The starting design is a 117-residue nanobody that has no well-defined position on its target, the H protein of a bacterial glycine cleavage system. None of the binders described here has been made or tested, and all structures and effects on binding are predictions.

Target sequence: MKFTKDHEWVEITGNEAFVGITAYAAEALGDVVFVEIPDVGKTLKKGDSFAVVESVKAASDVYAPVSGEVIEANTDLSGAPETINAVPEAGGWIAKIKLSDVSELDALMDRAAYEDYLSTL

Starting binder sequence: EVQLVESGGGLVQPGGSLTLSCAASGFTSTPDEMAWYRQAPGKKRELVAYIYSDGGTYYMKSVKGRFTISRDNAKNSVYLQMNSLRAEDTAVYYCAAILGPPSPPYWGQGTLVTVSS

Predicted complex (target, then binder):
Amino acid sequence: MKFTKDHEWVEITGNEAFVGITAYAAEALGDVVFVEIPDVGKTLKKGDSFAVVESVKAASDVYAPVSGEVIEANTDLSGAPETINAVPEAGGWIAKIKLSDVSELDALMDRAAYEDYLSTL
Amino acid sequence: EVQLVESGGGLVQPGGSLTLSCAASGFTSTPDEMAWYRQAPGKKRELVAYIYSDGGTYYMKSVKGRFTISRDNAKNSVYLQMNSLRAEDTAVYYCAAILGPPSPPYWGQGTLVTVSS
């Protein structure tokens, strides 16, 4: 699993990846009440806002950690947005993307680097 | 068959300590992530702590510094050392094995922790 400084995670399977927010981000947001899910077929560039996670406290943009095409969106989040709080790094995935530039993964943090980054916050 | 069996729950006084254990069996390989969750009466199940196969950890803010998660990969076991216990820590504690998206977690049956005078 790879991570961004904006608290997104990427789980790679071949040339595809699941994307979501970390347990840290889910806790910082509090109770999630709404998720704006991306349309299937949307082309993303690294850094694009592609989803929004809204809690009782705040709304946060979710940024594309890598470039690619949205091939699946987690529509269960529309009816059960609290899944992000319950299982942020598993069932709480937001989108599955087909990677257009796998070299972008090299710039992402591994778990040890992400934990070190969290310690500075 | 995959099984997760929690143990070590019980009644403890505020300020006390308790160690929970979870034995996992039936996996063909070590799960990448294991976790403790808890559910207080009338509340949703909430994450307490994660531990990853490389030893990395994450704690919810309310338990950080008081609870310690650890794992023994050779035994496929995960532990939760709970110190400085408070009444609000009273809950059923669940062990979880997490294989990653889109797979749902495997859950244990739970072990009750009661913090009361």
């Amino acid at each position: 699993m790879k991570f961004t400084k904006d608290h997104e995670w990427v789980e790679i399977t071949g040339n595809e990846a699941f994307v979501g927010i970390t347990a840290y981000a889910a806790e910082a947001l509090g109770d999630v009440v709404f998720v704006e899910i991306p349309d299937v077929g949307k082309t993303l560039k690294k850094g694009d806002s592609f989803a929004v996670v809204e809690s009782v406290k705040a709304a946060s943009d979710v940024y594309a950690p890598v470039s690619g095409e949205v091939i699946e969106a987690n529509t269960d989040l529309s009816g059960a947005p609290e899944t992000i709080n319950a299982v942020p790094e598993a069932g709480g995935w937001i989108a599955k993307i087909k990677l257009s530039d796998v070299s972008e993964l090299d710039a992402l943090m591994d778990r040890a680097a992400y934990e070190d980054y969290l310690s500075t916050l | 068959e995959v099984q997760l069996v929690e143990s070590g729950g019980g009644l403890v006084q505020p300020g006390g300590s308790l160690t929970l254990s979870c034995a996992a069996s039936g996996f063909t390989s070590t799960p990448d992530e294991m976790a403790w969750y808890r559910q207080a009466p009338g509340k949703k199940r909430e994450l307490v702590a994660y531990i990853y196969s490389d030893g990395g950890t994450y704690y919810m803010k309310s338990v950080k510094g008081r609870f310690t998660i650890s794992r023994d990969n050779a035994k496929n076991s995960v532990y939760l050392q709970m110190n400085s216990l408070r009444a609000e820590d009273t809950a059923v504690y669940y062990c979880a094995a997490i294989l990653g998206p889109p797979s749902p977690p495997y859950w244990g049956q739970g072990t009750l922790v009661t913090v009361s005078s």

Residues are numbered sequentially along each chain, not by an antibody scheme. Every substitution is in the binder and is made on the best design so far.

The first design carries p.Tyr52Phe in CDR2, where the unsettled starting pose gives the tyrosine no identifiable partner. Given this substitution, the binder will likely bind the target worse. Its placement stays uncertain. Only a hydroxyl is removed, which suggests that this group is useful, and the starting design is kept.

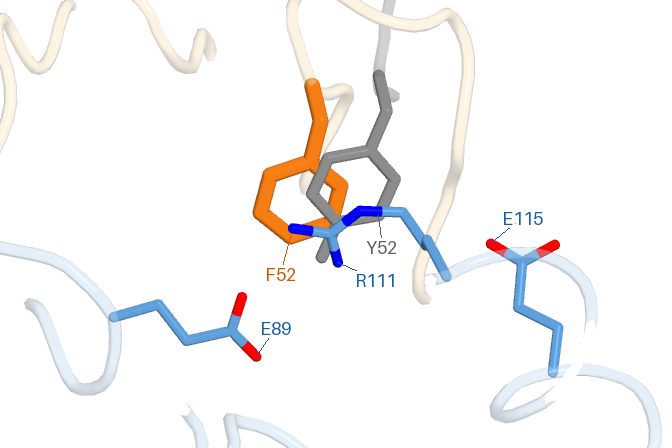
The p.Tyr52Phe site, with the old side chain in gray, the new one in orange, and target Glu89, Arg111 and Glu115 in blue. Here and below, any dashes link polar atoms that lie close in one sampled model; the discussion ignores those that don't recur across predictions.

Also in CDR2, p.Tyr58Ile replaces another tyrosine whose contacts cannot be assigned. In this variant, predicted binding is weaker than in the starting design. No reliable pose emerges, so contacts cannot explain the cost of exchanging the ring for a branched aliphatic group.

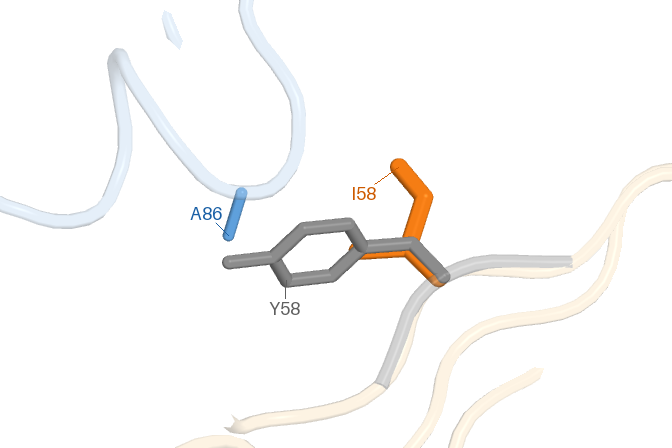
The p.Tyr58Ile site near target Ala86, with the old binder laid onto the new pose.

In CDR3, p.Pro101Glu puts an acid in place of a proline, again with no known partners. Taken on its own, it appears to disfavor binding in the prediction. The binder is still not placed with any certainty, and a mismatch of charge is only a guess.

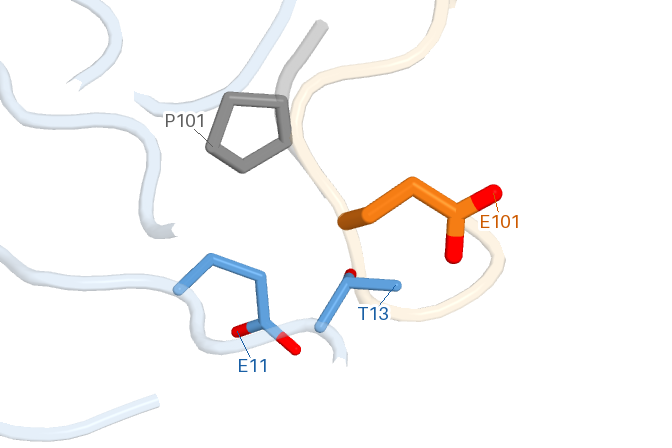
The p.Pro101Glu site near target Glu11 and Thr13, with the old binder laid onto the new pose.

The substitution p.Pro101Val exchanges the same proline for a small, branched hydrophobic residue. This sequence is predicted to bind more tightly and becomes the best design so far. There is now a defined pose, with binder Val101 resting against target Trp9, Glu11, Phe18, Ala90 and Trp93. This patch of strand and loop residues is largely nonpolar, which plausibly suits valine, while its one acid could repel the glutamate tried before. Unlike proline, valine also has a backbone NH available for hydrogen bonding.

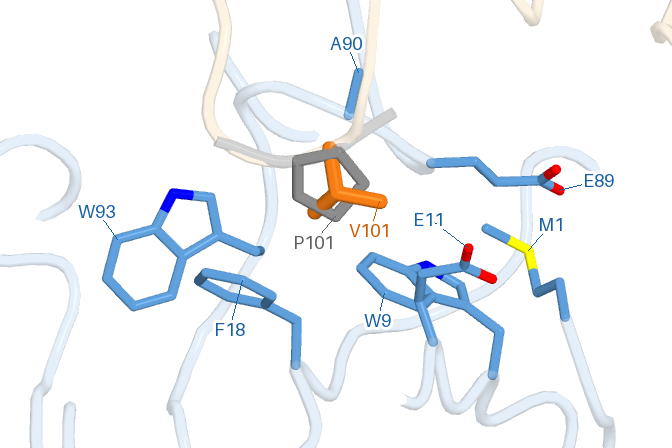
The p.Pro101Val site among target Trp9, Glu11, Phe18, Ala90 and Trp93.

In this pose, binder Tyr52 hydrogen-bonds to target Glu89 and lies against both that residue and target Arg111. With p.Tyr52Met on the binder, computed binding is down relative to the best design so far. Methionine keeps the arginine contact but loses both interactions with the glutamate, the likely cost in this setting.

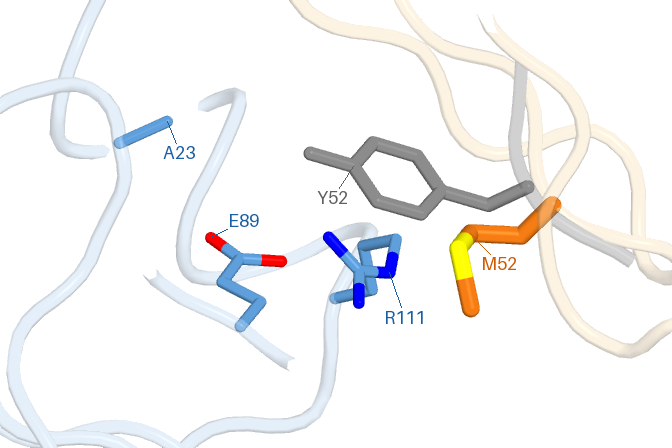
The p.Tyr52Met site with target Ala23, Glu89 and Arg111.

Next, p.Asp54Ile replaces a CDR2 aspartate that forms a salt bridge with Arg111, on a target helix. If the binder receives this substitution, it is expected to bind worse. The pose becomes uncertain, probably because isoleucine offers nothing to pair with the positive charge.

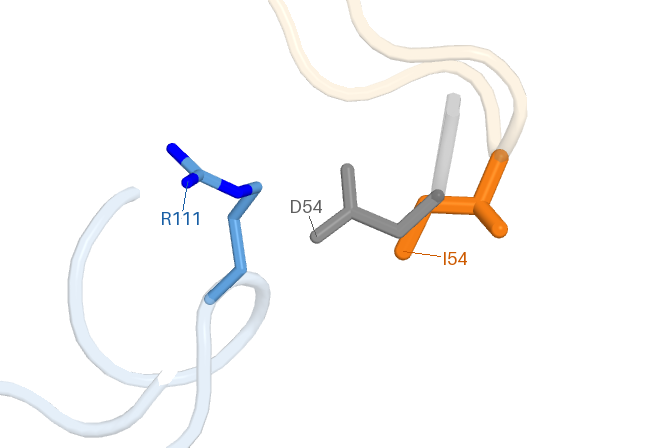
The p.Asp54Ile site beside target Arg111.

The substitution p.Tyr52Leu returns to the tyrosine that touches target Glu89 and Arg111. In the leucine variant, modelled binding is weaker than in the best design so far, and the binder has no dependable placement. Like phenylalanine and methionine, leucine lacks the hydroxyl that bonds to the glutamate, an interaction that seems to matter in this background.

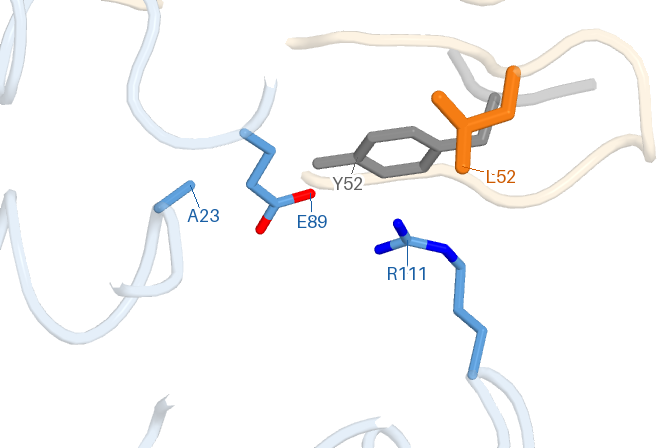
The p.Tyr52Leu site with target Ala23, Glu89 and Arg111.

With p.Asp54Arg, the binder's salt-bridge partner for target Arg111 changes from acid to base. By itself, this appears to disfavor predicted binding strongly. No clear pose remains. A reasonable inference is that facing one arginine with another adds repulsion to the loss of attraction, and so costs more than neutral isoleucine does.

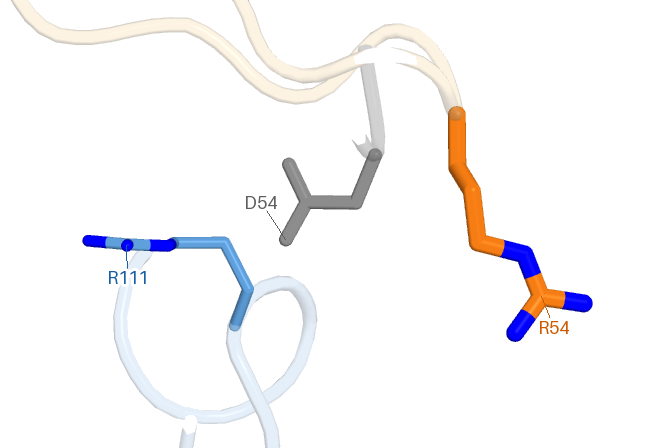
The p.Asp54Arg site beside target Arg111.

At the start of CDR2, p.Tyr50Phe takes the hydroxyl off a ring that rests on target Pro88. The resulting sequence is predicted to bind more tightly and is carried forward. Binder Phe50 lies against target Ala23 and Glu89 instead, and a close approach of like charges between binder Glu33 and target Glu89 disappears. The less polar ring may let the interface settle with less repulsion. Its neighbors change too: binder Tyr52 and Asp54 no longer make their hydrogen bond and salt bridge.

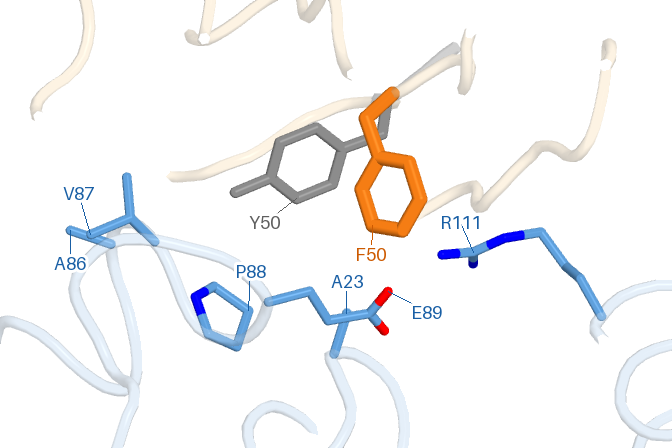
The p.Tyr50Phe site with target Ala23, Ala86, Val87, Pro88, Glu89 and Arg111.

In CDR3, p.Pro102Met replaces a proline that sits against target Phe18 and Trp93. Predicted binding goes down against the best design so far. Methionine touches the same two rings, so the contacts do not explain the result. Proline may help by keeping the loop rigid.

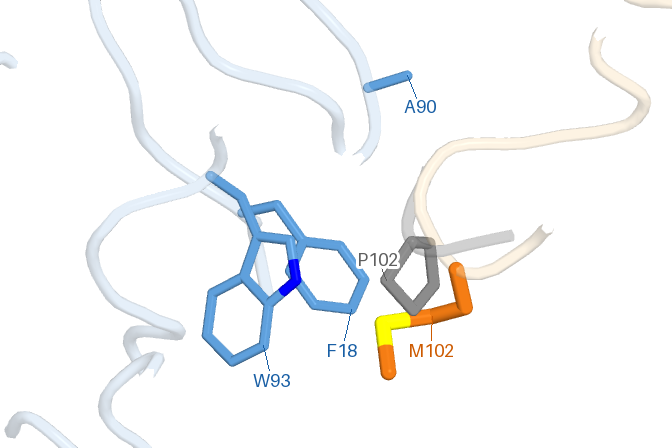
The p.Pro102Met site with target Phe18, Ala90 and Trp93.

The substitution p.Asp54Glu lengthens an acid that now only grazes target Arg111. With this change, the binder is expected to bind worse. The glutamate finds no lasting partner on the target. Charge alone therefore seems insufficient, and the shorter aspartate may better suit the shape of the loop.

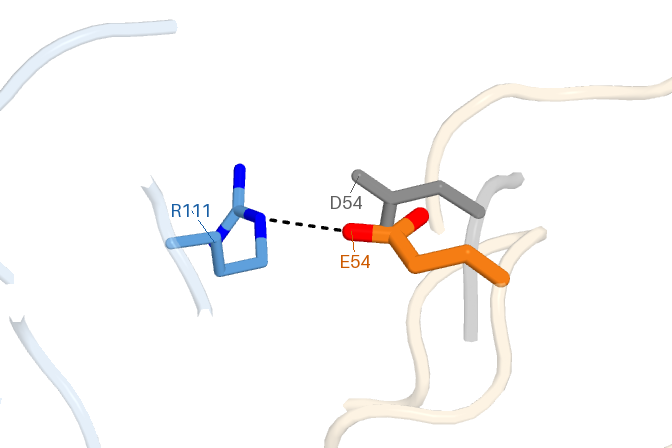
The p.Asp54Glu site beside target Arg111.

Binder Tyr58 now lies along a target helix, touching Ala23 and Tyr24 and hydrogen-bonding to Glu27. In the p.Tyr58Val variant, computed binding is far weaker than in the best design so far, and the pose is no longer well defined. Valine has neither the reach of the ring nor its hydroxyl, a shortfall that could also account for the earlier isoleucine result.

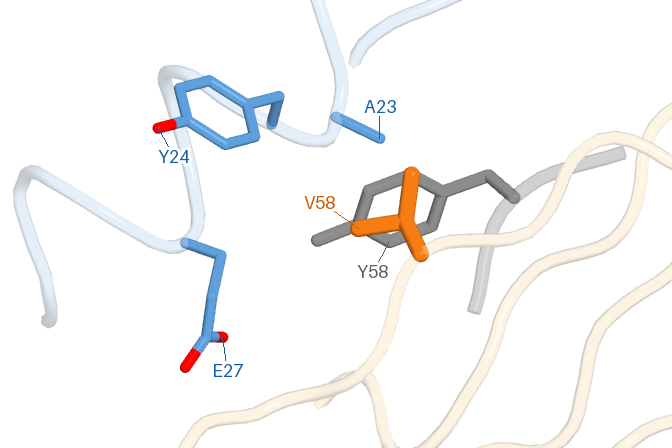
The p.Tyr58Val site with target Ala23, Tyr24 and Glu27.

Back in CDR3, p.Ile98Phe replaces an isoleucine in contact with target Ala90. Taken alone, the substitution appears to disfavor binding heavily in the model. The binder cannot be placed reliably. The space beside this target loop may accept a branched aliphatic group but be too tight for a rigid ring.

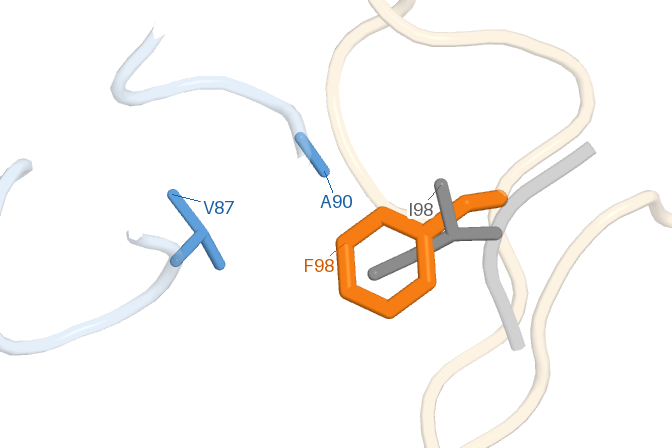
The p.Ile98Phe site with target Val87 and Ala90.

The substitution p.Val101Tyr changes the valine that, at this stage, nestles against target Trp9, Phe18, Ala90 and Trp93. The tyrosine-containing sequence is predicted to bind far more loosely, and it loses its defined pose. Tyrosine is probably too large. Together with the proline and glutamate versions, this points to a site that prefers a compact nonpolar side chain on an ordinary backbone.

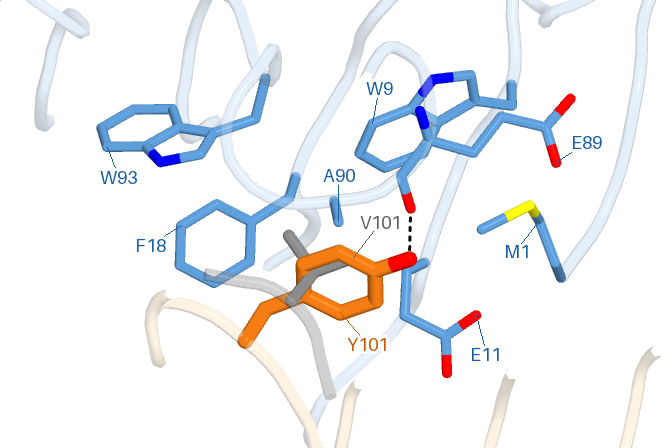
The p.Val101Tyr site among target Trp9, Glu11, Phe18, Ala90 and Trp93.

Now p.Tyr52Met is made in the binder that carries Phe50, where the tyrosine touches only target Arg111. Predicted binding is up, and this becomes the best design so far. Methionine keeps the arginine contact, although binder Tyr58 loses its contact with target Tyr24. The earlier p.Tyr52Met design gave up a hydrogen bond to target Glu89. Here there is none to give up, which may explain the reversal, though the contacts do not show where the gain comes from. A substitution's effect can depend on its neighbors.

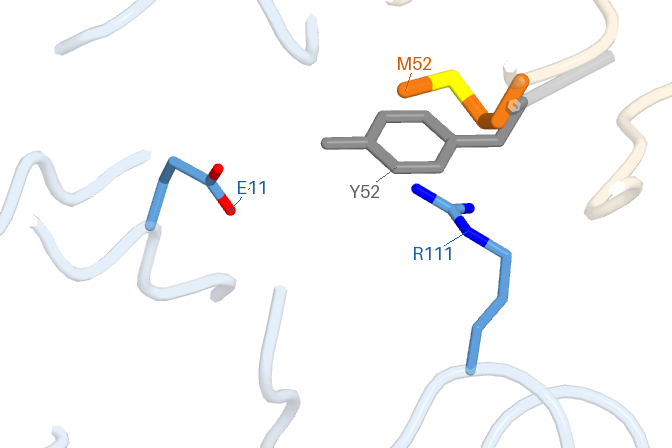
The p.Tyr52Met site with target Glu11 and Arg111.

In CDR1, p.Glu33Met replaces an acid that just brushes target Glu89. Given methionine here, the binder is expected to bind better, and the substitution is kept. Binder Met33 packs against that glutamate. The likely benefit is twofold: a negative charge leaves the vicinity of another, and a flexible neutral chain adds contact.

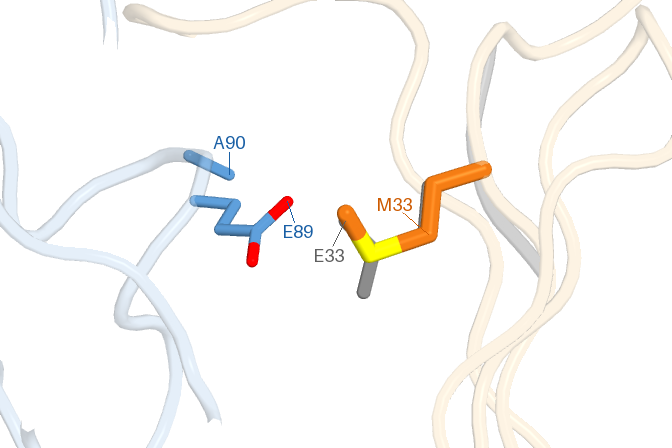
The p.Glu33Met site with target Glu89 and Ala90.

Near the end of CDR3, p.Pro105Asp replaces a proline in marginal contact with target Val87. In this variant, modelled binding is far weaker than in the best design so far. The aspartate has no stable partner, and binder Met33 loses its contact with target Glu89. Binder Pro102 gains a contact with target Trp93, and binder Asp32 is no longer close to the like charge of target Glu11, but these changes evidently do not compensate. Such scattered effects suggest that the proline helps to shape the loop.

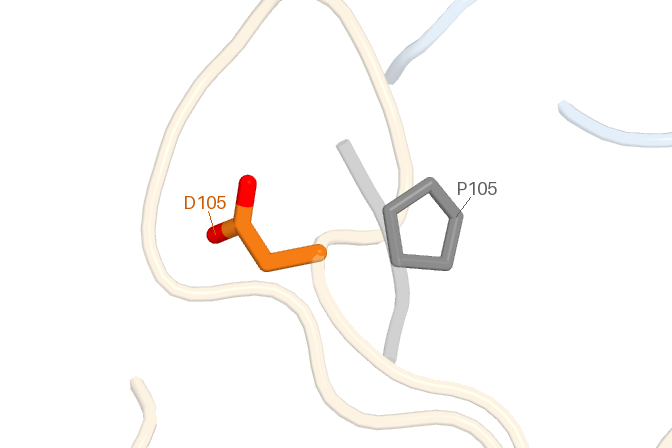
The p.Pro105Asp site, with the old binder laid onto the new pose and no target residue near enough to draw.

The best design overall combines p.Glu33Met, p.Tyr50Phe, p.Tyr52Met and p.Pro101Val. It is predicted to bind far better than the starting design, and its interface is modelled with confidence.

Final binder sequence: EVQLVESGGGLVQPGGSLTLSCAASGFTSTPDMMAWYRQAPGKKRELVAFIMSDGGTYYMKSVKGRFTISRDNAKNSVYLQMNSLRAEDTAVYYCAAILGVPSPPYWGQGTLVTVSS

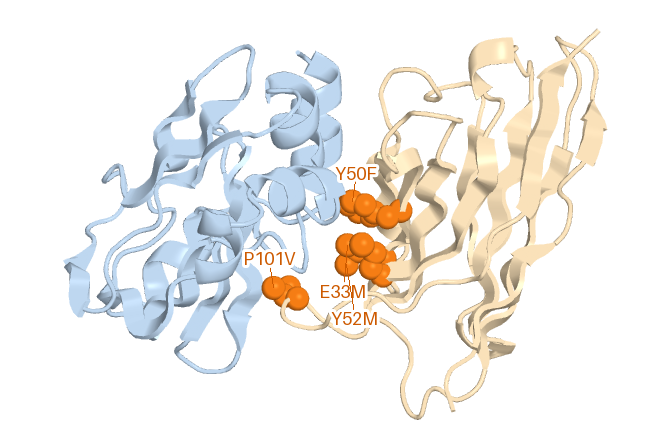
The whole final complex, with the target in pale blue, the binder in pale orange, and side chains that differ from the start as orange spheres.

The predictions favor a compact hydrophobic residue at binder position 101. Valine there meets target Trp9, Glu11, Phe18, Ala90 and Trp93, and its backbone hydrogen-bonds to that of target Gly91. Nearby, binder Ile98 covers target Ala90 and binder Pro102 covers target Phe18. Around target Glu89 and Arg111, the favored combination is uncharged and largely nonpolar: binder Met33, Phe50 and Met52, with Met52 favored only once Phe50 is present. Binder position 58 is best served by tyrosine, which touches target Ala23 and hydrogen-bonds to target Glu27.

Positions that were never varied complete the modelled interface. In the binder's framework, Tyr37 hydrogen-bonds to the backbone of target Ala86, Lys44 forms a salt bridge with target Asp31, and Leu47 rests on target Pro88. Hydrogen bonds involving the backbone link binder Thr57 to target Glu115 and binder Lys61 to target Glu27. Binder Asp32 remains close to target Glu11, a pairing of like charges whose cost is untested.

On the binder, the predictions argue against aromatic bulk at 98 and 101, short branched side chains at 58, and acids at 33, 101 and 105. They favor keeping the prolines at 102 and 105, and they prefer aspartate at 54 to a hydrophobic residue, a longer acid or, above all, a positive charge.